Reading a nanobody interface on a DUF3467 protein

The surface this nanobody covers is a patch of strands and proline-rich loops on a DUF3467 domain-containing protein from Micrococcales. Much of it is nonpolar, with a few charged side chains among the rings. All structures and binding outcomes here come from computation, not measurement.

The target sequence is: MADPTREPARQVPVRFQMELPTELEAGVPAEFANIWHTRTSFIIDFAVPKGPPQMIDDDAGRRAVVNAKVVTRVRIPPQQVFEIARALTQQLDLWEKETGAGRPTPPPPAMPGGPTAG

The starting nanobody is: QVQLQESGGGLVQAGGSLRLSCKASGIFVSAYIMTWYRQAPGKERELVALIIMRGYSATVDSVKGRFTISRDNVQNTVYLEMNNLKPEDTAVYYCNARSFLLNVQYWGQGTQVTVSS

Predicted structure:
């Protein structure tokens, strides 16, 4: 009848269900981010450039200015920052394996002209 | 580990052309501010041209119309095409990559360009 060694079905694992509204399915394109914090929050400003850099040459010297606009701002609690970073890294690792499109690696160092192995 | 390797420098007569290359590893050039700098003997290093996301680019006035910066994302390489070269263009040219996110930058070793009159 009942198997005493079997875990009862009453133990239901926690399920995480996420609603994605239709208007958000395409997402907001962004090219880079600016990340900063207050005492109580971390802020991620996802941004795009607005056009070509401007060249400025004044008393402070010659420099280029990249004009950008924030396309969305996300505010997160500090306690979640490490977990979000871990998740991003894990997803990047998976994506690199699936596509083979990882960052190019440096060439291996040249082997030294061999002294005899001791 | 990020490496930038410049190539394509050399000796050229005034009016001539060269194309410099900066091949990157450890980063994607499309995600960085990629900049060519140059340093003539006895002078400070100066900005020449840069390229950012979407291929937006700019050059300093002194080389406008003569130098063009471009990028090949497949080869992960940035180019500086230099035309109508002048003796004042003589310098060591350096590739630079600056991160938007981490406030760090990387430099190549430089490639010499010498323009004889």
């Amino acid at each position: 009848m009942a198997d005493p060694t079997r875990e009862p079905a009453r133990q239901v694992p926690v399920r995480f269900q996420m609603e994605l509204p239709t208007e958000l399915e395409a997402g907001v394109p962004a090219e880079f981010a600016n990340i900063w914090h207050t005492r109580t929050s971390f802020i991620i400003d996802f941004a795009v450039p607005k056009g070509p850099p401007q060249m400025i040459d004044d008393d402070a010297g010659r420099r280029a200015v990249v004009n950008a606009k924030v396309v969305t701002r996300v505010r997160i609690p500090p306690q979640q920052v490490f977990e979000i970073a871990r998740a991003l890294t894990q997803q990047l690792d998976l994506w690199e394996k699936e596509t083979g499109a990882g960052r190019p690696t440096p060439p291996p160092p040249a082997m030294p002209g061999g002294p005899t192995a001791g | 580990q990020v490496q930038l390797q410049e190539s394509g420098g050399g000796l050229v007569q005034a009016g001539g052309s060269l194309r410099l290359s900066c091949k990157a590893s450890g980063i994607f050039v499309s995600a960085y501010i990629m900049t060519w700098y140059r340093q003539a003997p006895g002078k400070e290093r100066e900005l020449v041209a840069l390229i950012i996301m979407r291929g937006y680019s700019a050059t300093v006035d002194s080389v406008k119309g003569r130098f063009t910066i471009s990028r090949d994302n497949v080869q992960n390489t940035v180019y500086l095409e230099m035309n109508n070269l002048k003796p004042e263009d003589t310098a060591v040219y350096y590739c630079n990559a600056r991160s938007f996110l981490l406030n760090v930058q990387y430099w190549g070793q430089g490639t010499q360009v010498t323009v004889s009159s």

Numbering runs sequentially along each chain, without an antibody numbering scheme. The binder's CDR1 lies against the target's G102 to P106, its CDR2 along the target's P49 to M55 and beside E31, and its CDR3 near the target's F32 and A33. Each trial mutates the working design, the best binder so far, and is compared with it.

Is G26->L predicted to give a stronger binder, a weaker binder or no change? No change. This CDR1 residue makes a backbone-to-backbone hydrogen bond with the target's P104, and leucine preserves it, as it can for a bond that needs no side chain. Nearby framework contacts with the target's P104 and P106 slip, at no evident cost. Glycine stays.

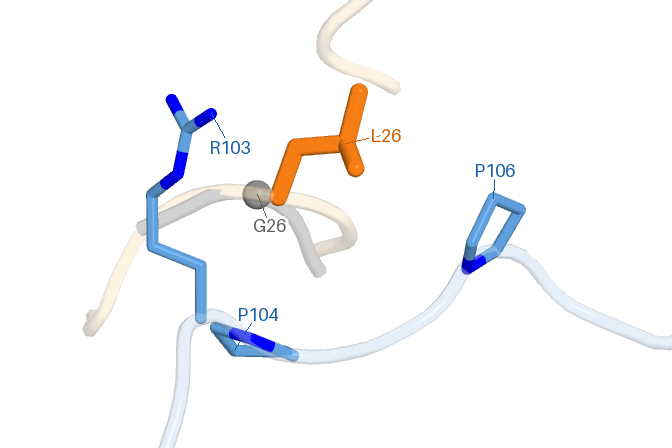
G26->L beside target R103, P104 and P106, with the old side chain gray, the new one orange and target residues blue. The close-ups each come from a single predicted structure, whose polar contacts are dashed; a bond that most other predictions lack is treated as absent in the text.

What verdict describes the predicted effect of G26->T + L50->W on binding? Decline, and a large one. The model cannot place this variant reliably. The binder's L50, in CDR2, sits against the target's P53, M55 and A64, where tryptophan may be too bulky, though the threonine could share the blame. Both mutations are dropped.

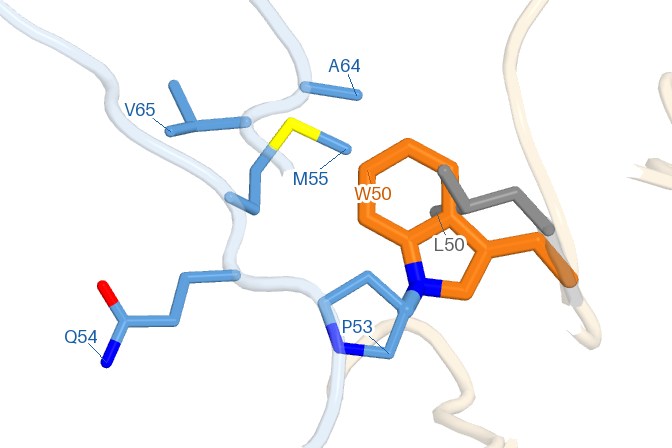
L50->W with target P53, Q54, M55, A64 and V65.

What would you expect R54->F + F100->M to do to binding strength, if anything? Probably weaken it. In CDR2, phenylalanine trades arginine's salt bridge to the target's E31 for packing against E31, V48 and P49. In CDR3, methionine still meets the target's F32, but without a ring of its own. Either change could be responsible, and neither is kept.

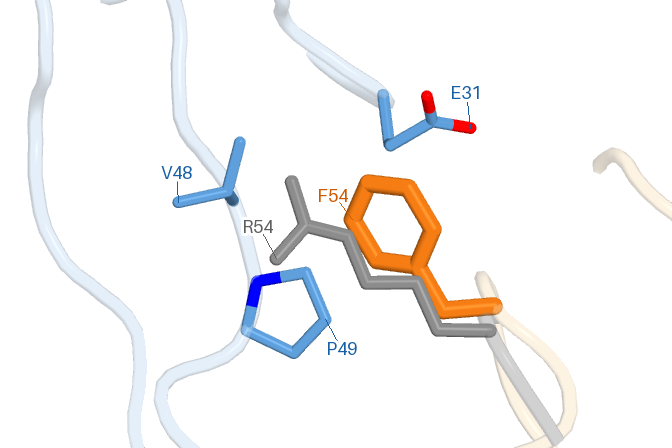
R54->F with target E31, V48 and P49.

True or false: M53->A + R98->N makes a weaker binder? False; predicted binding barely shifts. Alanine at CDR2 position 53 still touches the target's E31 and exchanges F32 for P49. Position 98, in CDR3, has no lasting target contact as either residue. Neither long side chain appears essential, but with no gain the working design stands.

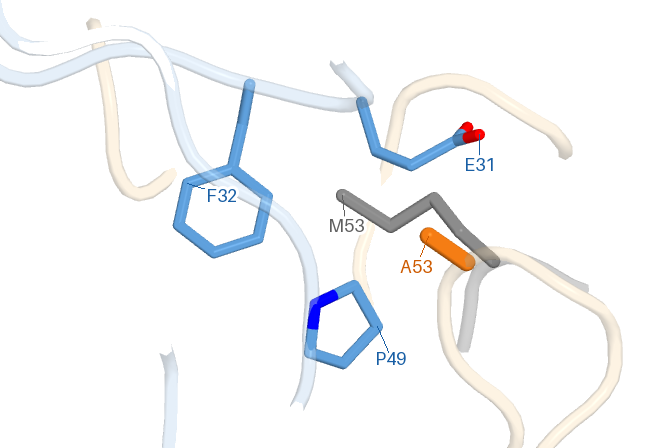
M53->A with target E31, F32 and P49.

Could F28->Y + F100->I weaken the interaction? Unlikely; it is predicted to stay similar. The binder's F28, in CDR1, rests on the target's G102, R103 and P104. Tyrosine loses P104 but adds hydrogen bonds to the target's E96 and the backbone of G102 and R103, while isoleucine only grazes the target's F32. Gains and losses may cancel, or both may be small. The pair is set aside.

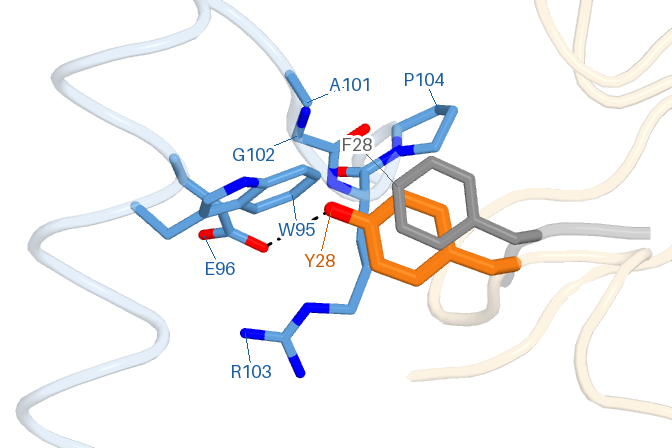
F28->Y with target W95, E96 and A101 to P104.

Where does L50->P + R54->I belong: stronger, weaker or unchanged? Weaker, by prediction. Proline keeps the target's P53 and M55 but no longer reaches A64, and isoleucine touches the target's E31 without pairing with its charge. Proline also removes a backbone hydrogen-bond donor and might disturb the binder's strand. The effects cannot be separated, and both mutations go.

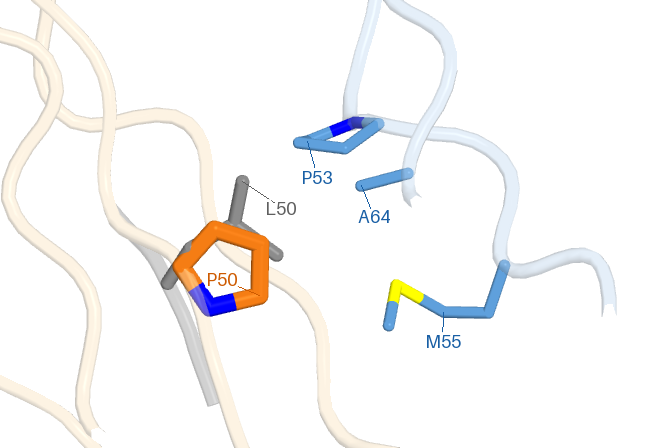
L50->P with target P53, M55 and A64.

What is the computed consequence of Y56->W? None. The binder's Y56, in CDR2, lies along the target's P49, G51 and P52, and tryptophan covers the same stretch plus K50. Aromatic faces generally sit well on proline rings and exposed backbone, and tyrosine may already supply enough surface. It remains in place.

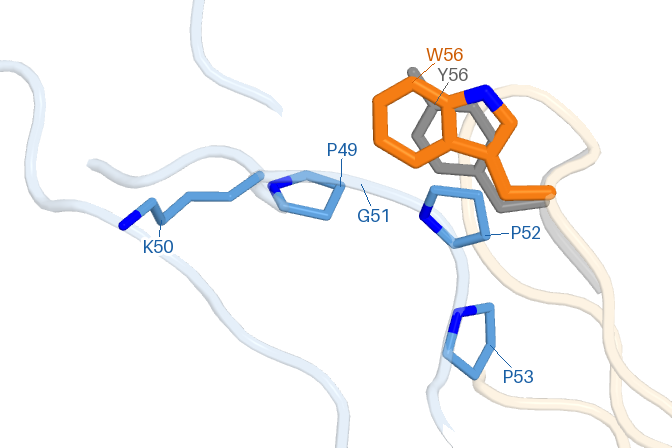
Y56->W with target P49 to P53.

How would you expect G26->N + I52->R to affect binding? It should weaken it greatly. No dependable bound structure emerges. The binder's I52, in CDR2, nestles among the target's P49, P53 and V66, a nonpolar spot that would poorly accommodate a long, charged arginine. That is a plausible cause, although the asparagine is not tested alone. Neither is adopted.

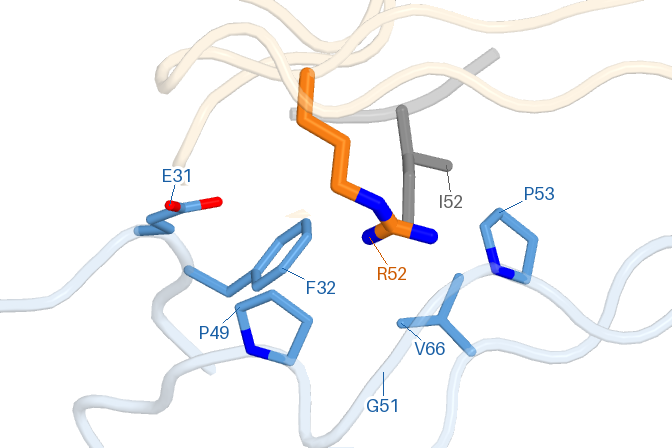
I52->R with target E31, F32, P49, G51, P53 and V66.

Is it true that S57->N weakens binding? No, the prediction hardly moves. Serine and asparagine both merely brush the target's P52 and P53 from CDR2, so this swap of small polar residues alters little. Serine stays.

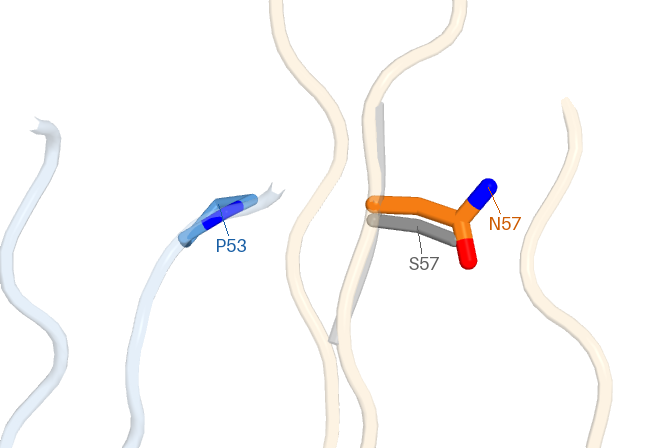
S57->N beside target P53.

Might L50->T + L101->M weaken the interaction? Unlikely; it should strengthen it. The smaller threonine retains the target's P53 and M55 and gives up A64. In CDR3, leucine's contacts with the target's A33 and I35 become methionine's with F32 and A33. A flexible, sulfur-bearing chain often suits an aromatic neighbor, which may help, but the credit belongs to the pair. Both mutations enter the working design.

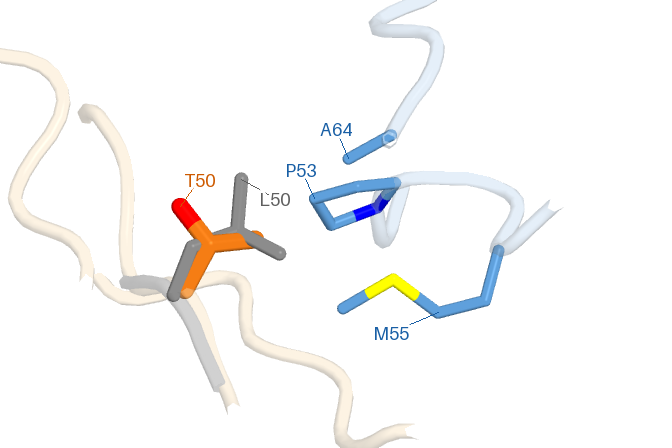
L50->T with target P53, M55 and A64.

Would you sort I52->L + F100->L as stronger, weaker or unchanged? Much weaker, in the model. Leucine at 52 meets the same target residues as isoleucine, P49, P53 and V66, though it branches farther from the backbone. Leucine at 100 scarcely reaches the target's F32, where phenylalanine now contacts both F32 and N34. Isoleucine made similarly faint contact there in an earlier neutral pair, so suspicion leans toward position 52. Both are discarded.

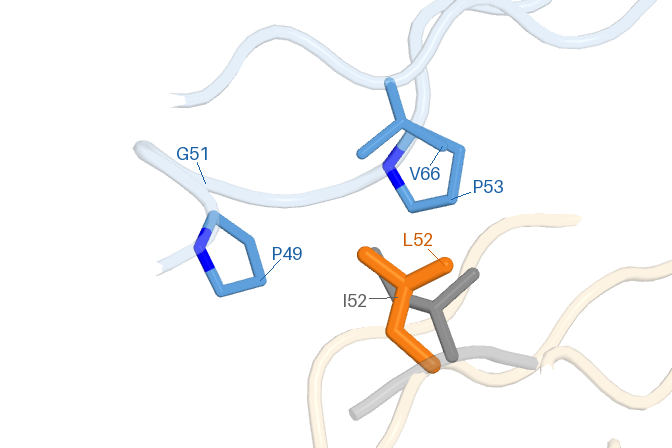
I52->L with target P49, G51, P53 and V66.

Which verdict fits the predicted effect of F28->W + T59->P? None. Tryptophan covers the target's G102, R103 and P104 just as phenylalanine does, suggesting room for different aromatic rings on this loop. CDR2 position 59 only skims the target's M55 before and after. The working design is unchanged.

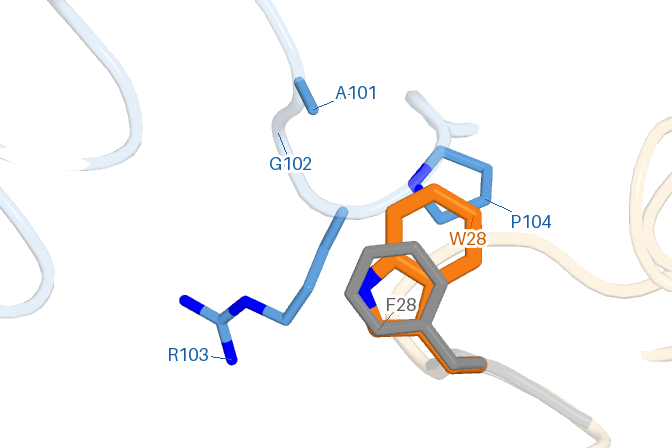
F28->W with target A101 to P104.

What do you expect R54->G + Y56->F to do to binding? Probably nothing. Phenylalanine keeps tyrosine's contacts along the target's P49 to P52, so the hydroxyl looks dispensable. Glycine gives up the salt bridge and hydrogen-bonds to the target's E31 through its backbone. Losing that bridge is therefore not enough, by itself, to explain the earlier declines involving position 54. This pair is not carried forward.

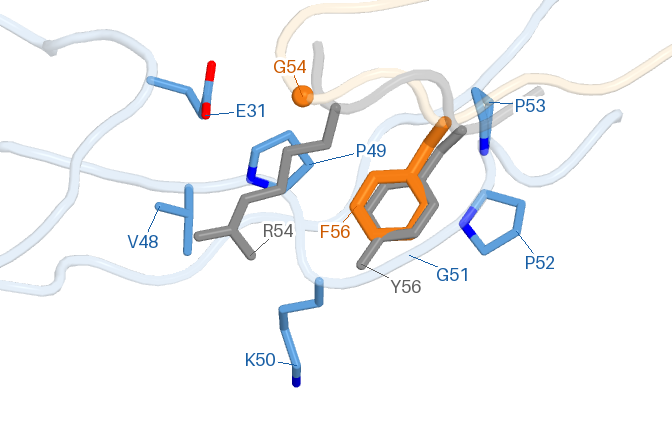
R54->G + Y56->F with target E31 and V48 to P53.

True or false: I52->Y makes a weaker binder? True, it is predicted to be far weaker. The model finds no convincing way to seat this variant, and this time the mutation is alone. A tyrosine ring probably cannot fit where isoleucine sits among the target's P49, P53 and V66. Isoleucine is retained.

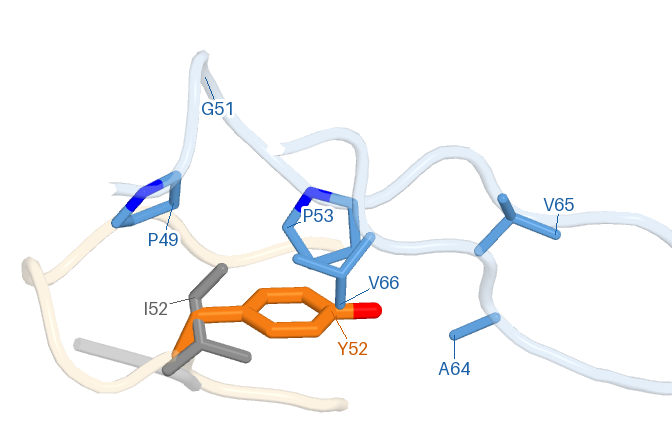
I52->Y, laid onto the earlier design's pose, with target P49, G51, P53 and A64 to V66.

Could Y56->D weaken the interaction? Yes, the prediction is a large loss. Of the target's P49 to P52 stretch, aspartate touches only P52. A new hydrogen bond from the binder's R54 to the target's P49 backbone does not compensate. Since tryptophan and phenylalanine are tolerated, this site seems to need a broad ring, which a short, charged side chain cannot replace. The mutation is rejected.

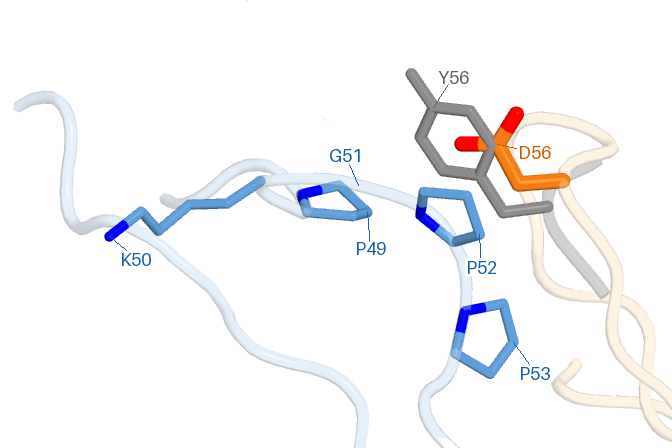
Y56->D with target P49 to P53.

Stronger, weaker or no change: which is predicted for R54->N + F100->N? Weaker. Asparagine at 54 touches the target's E31 and P49 without a salt bridge. Asparagine at 100 leaves the target's F32 and only grazes N34, and the binder's M101 loses F32 too. Uncovering that ring may be the cost, though the two mutations are not tested separately. Neither is kept.

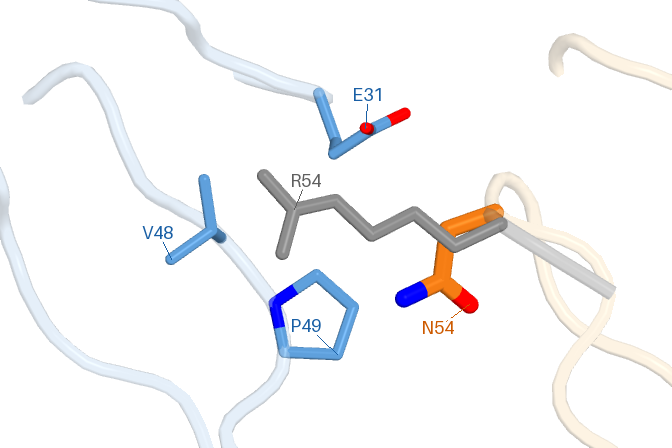
R54->N with target E31, V48 and P49.

How would you sum up the modelled binding of I52->M? Decline, a steep one. Methionine still meets the target's P49, P53 and V66, so the contacts do not explain it. Every replacement tried here accompanies a large loss, which suggests that isoleucine's compact, beta-branched shape matters beyond its nonpolar character. Isoleucine stays.

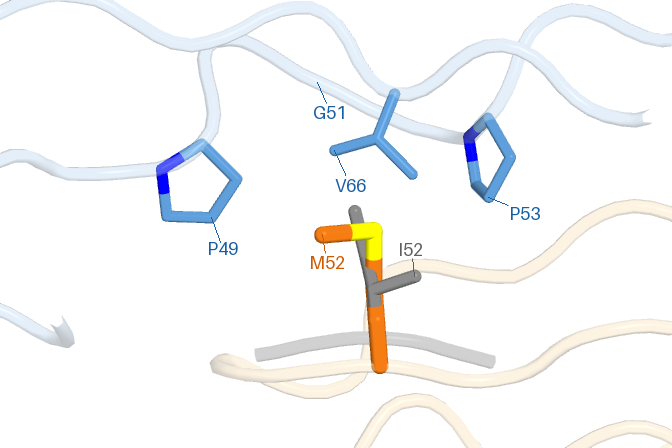
I52->M with target P49, G51, P53 and V66.

What would you expect S57->H to do to binding strength? Probably strengthen it. Like serine, histidine only brushes the target's P52 and P53. Elsewhere, the binder's framework L47 gains the target's A64, while contacts from the binder's T50, M53 and F100 thin out. These shifts offer no clear explanation, and asparagine here made no difference. Histidine joins the working design.

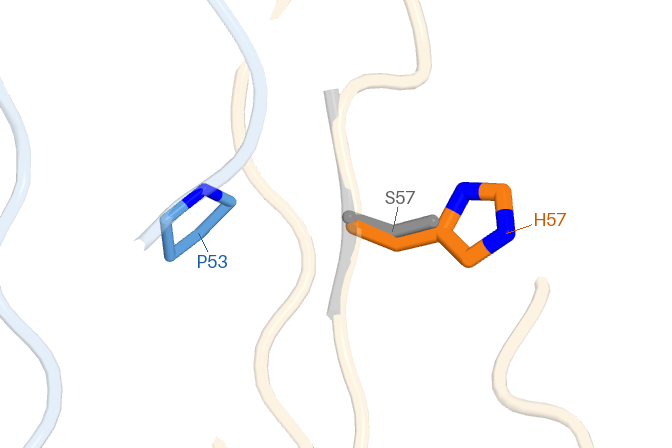
S57->H beside target P53.

The best design overall carries L50->T + S57->H + L101->M. It is predicted to bind far better than the starting nanobody, with moderate confidence in the modelled interface.

Its sequence is: QVQLQESGGGLVQAGGSLRLSCKASGIFVSAYIMTWYRQAPGKERELVATIIMRGYHATVDSVKGRFTISRDNVQNTVYLEMNNLKPEDTAVYYCNARSFMLNVQYWGQGTQVTVSS

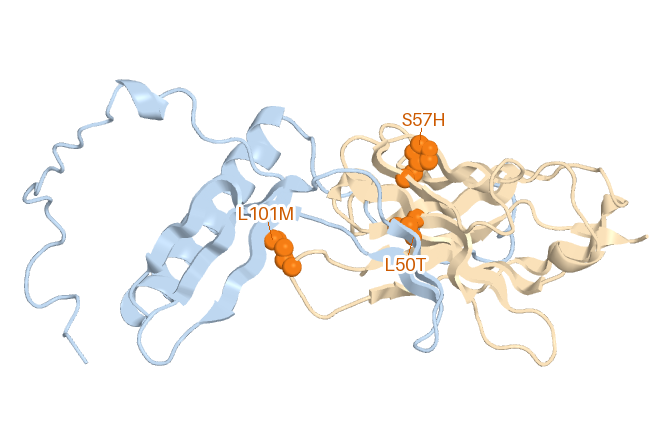
The final complex, with the target pale blue, the binder pale orange and side chains that differ from the start as orange spheres.

For this target, the predictions favor a closely fitted CDR2. They call for isoleucine at binder position 52, against the target's P49 and V66, and an aromatic ring at 56, along the target's P49 to P52. They favor histidine at 57, and threonine at 50 together with methionine at 101, the latter joining the binder's F100 on the target's F32. Any of the aromatic rings tried at 28 seems to suit the target's loop around G102 and R103. The binder's framework E46, L47 and V60 hold the target's M55 and R62 region in the model, but remain untested.

The predictions are more forgiving at binder positions 53 and 59, and the salt bridge from 54 to the target's E31 appears replaceable. They argue most clearly against replacing isoleucine at 52, even with a similar nonpolar residue, and against aspartate at 56. On the less certain evidence of paired mutations, they also discourage tryptophan or proline at 50 and a small polar residue at 100.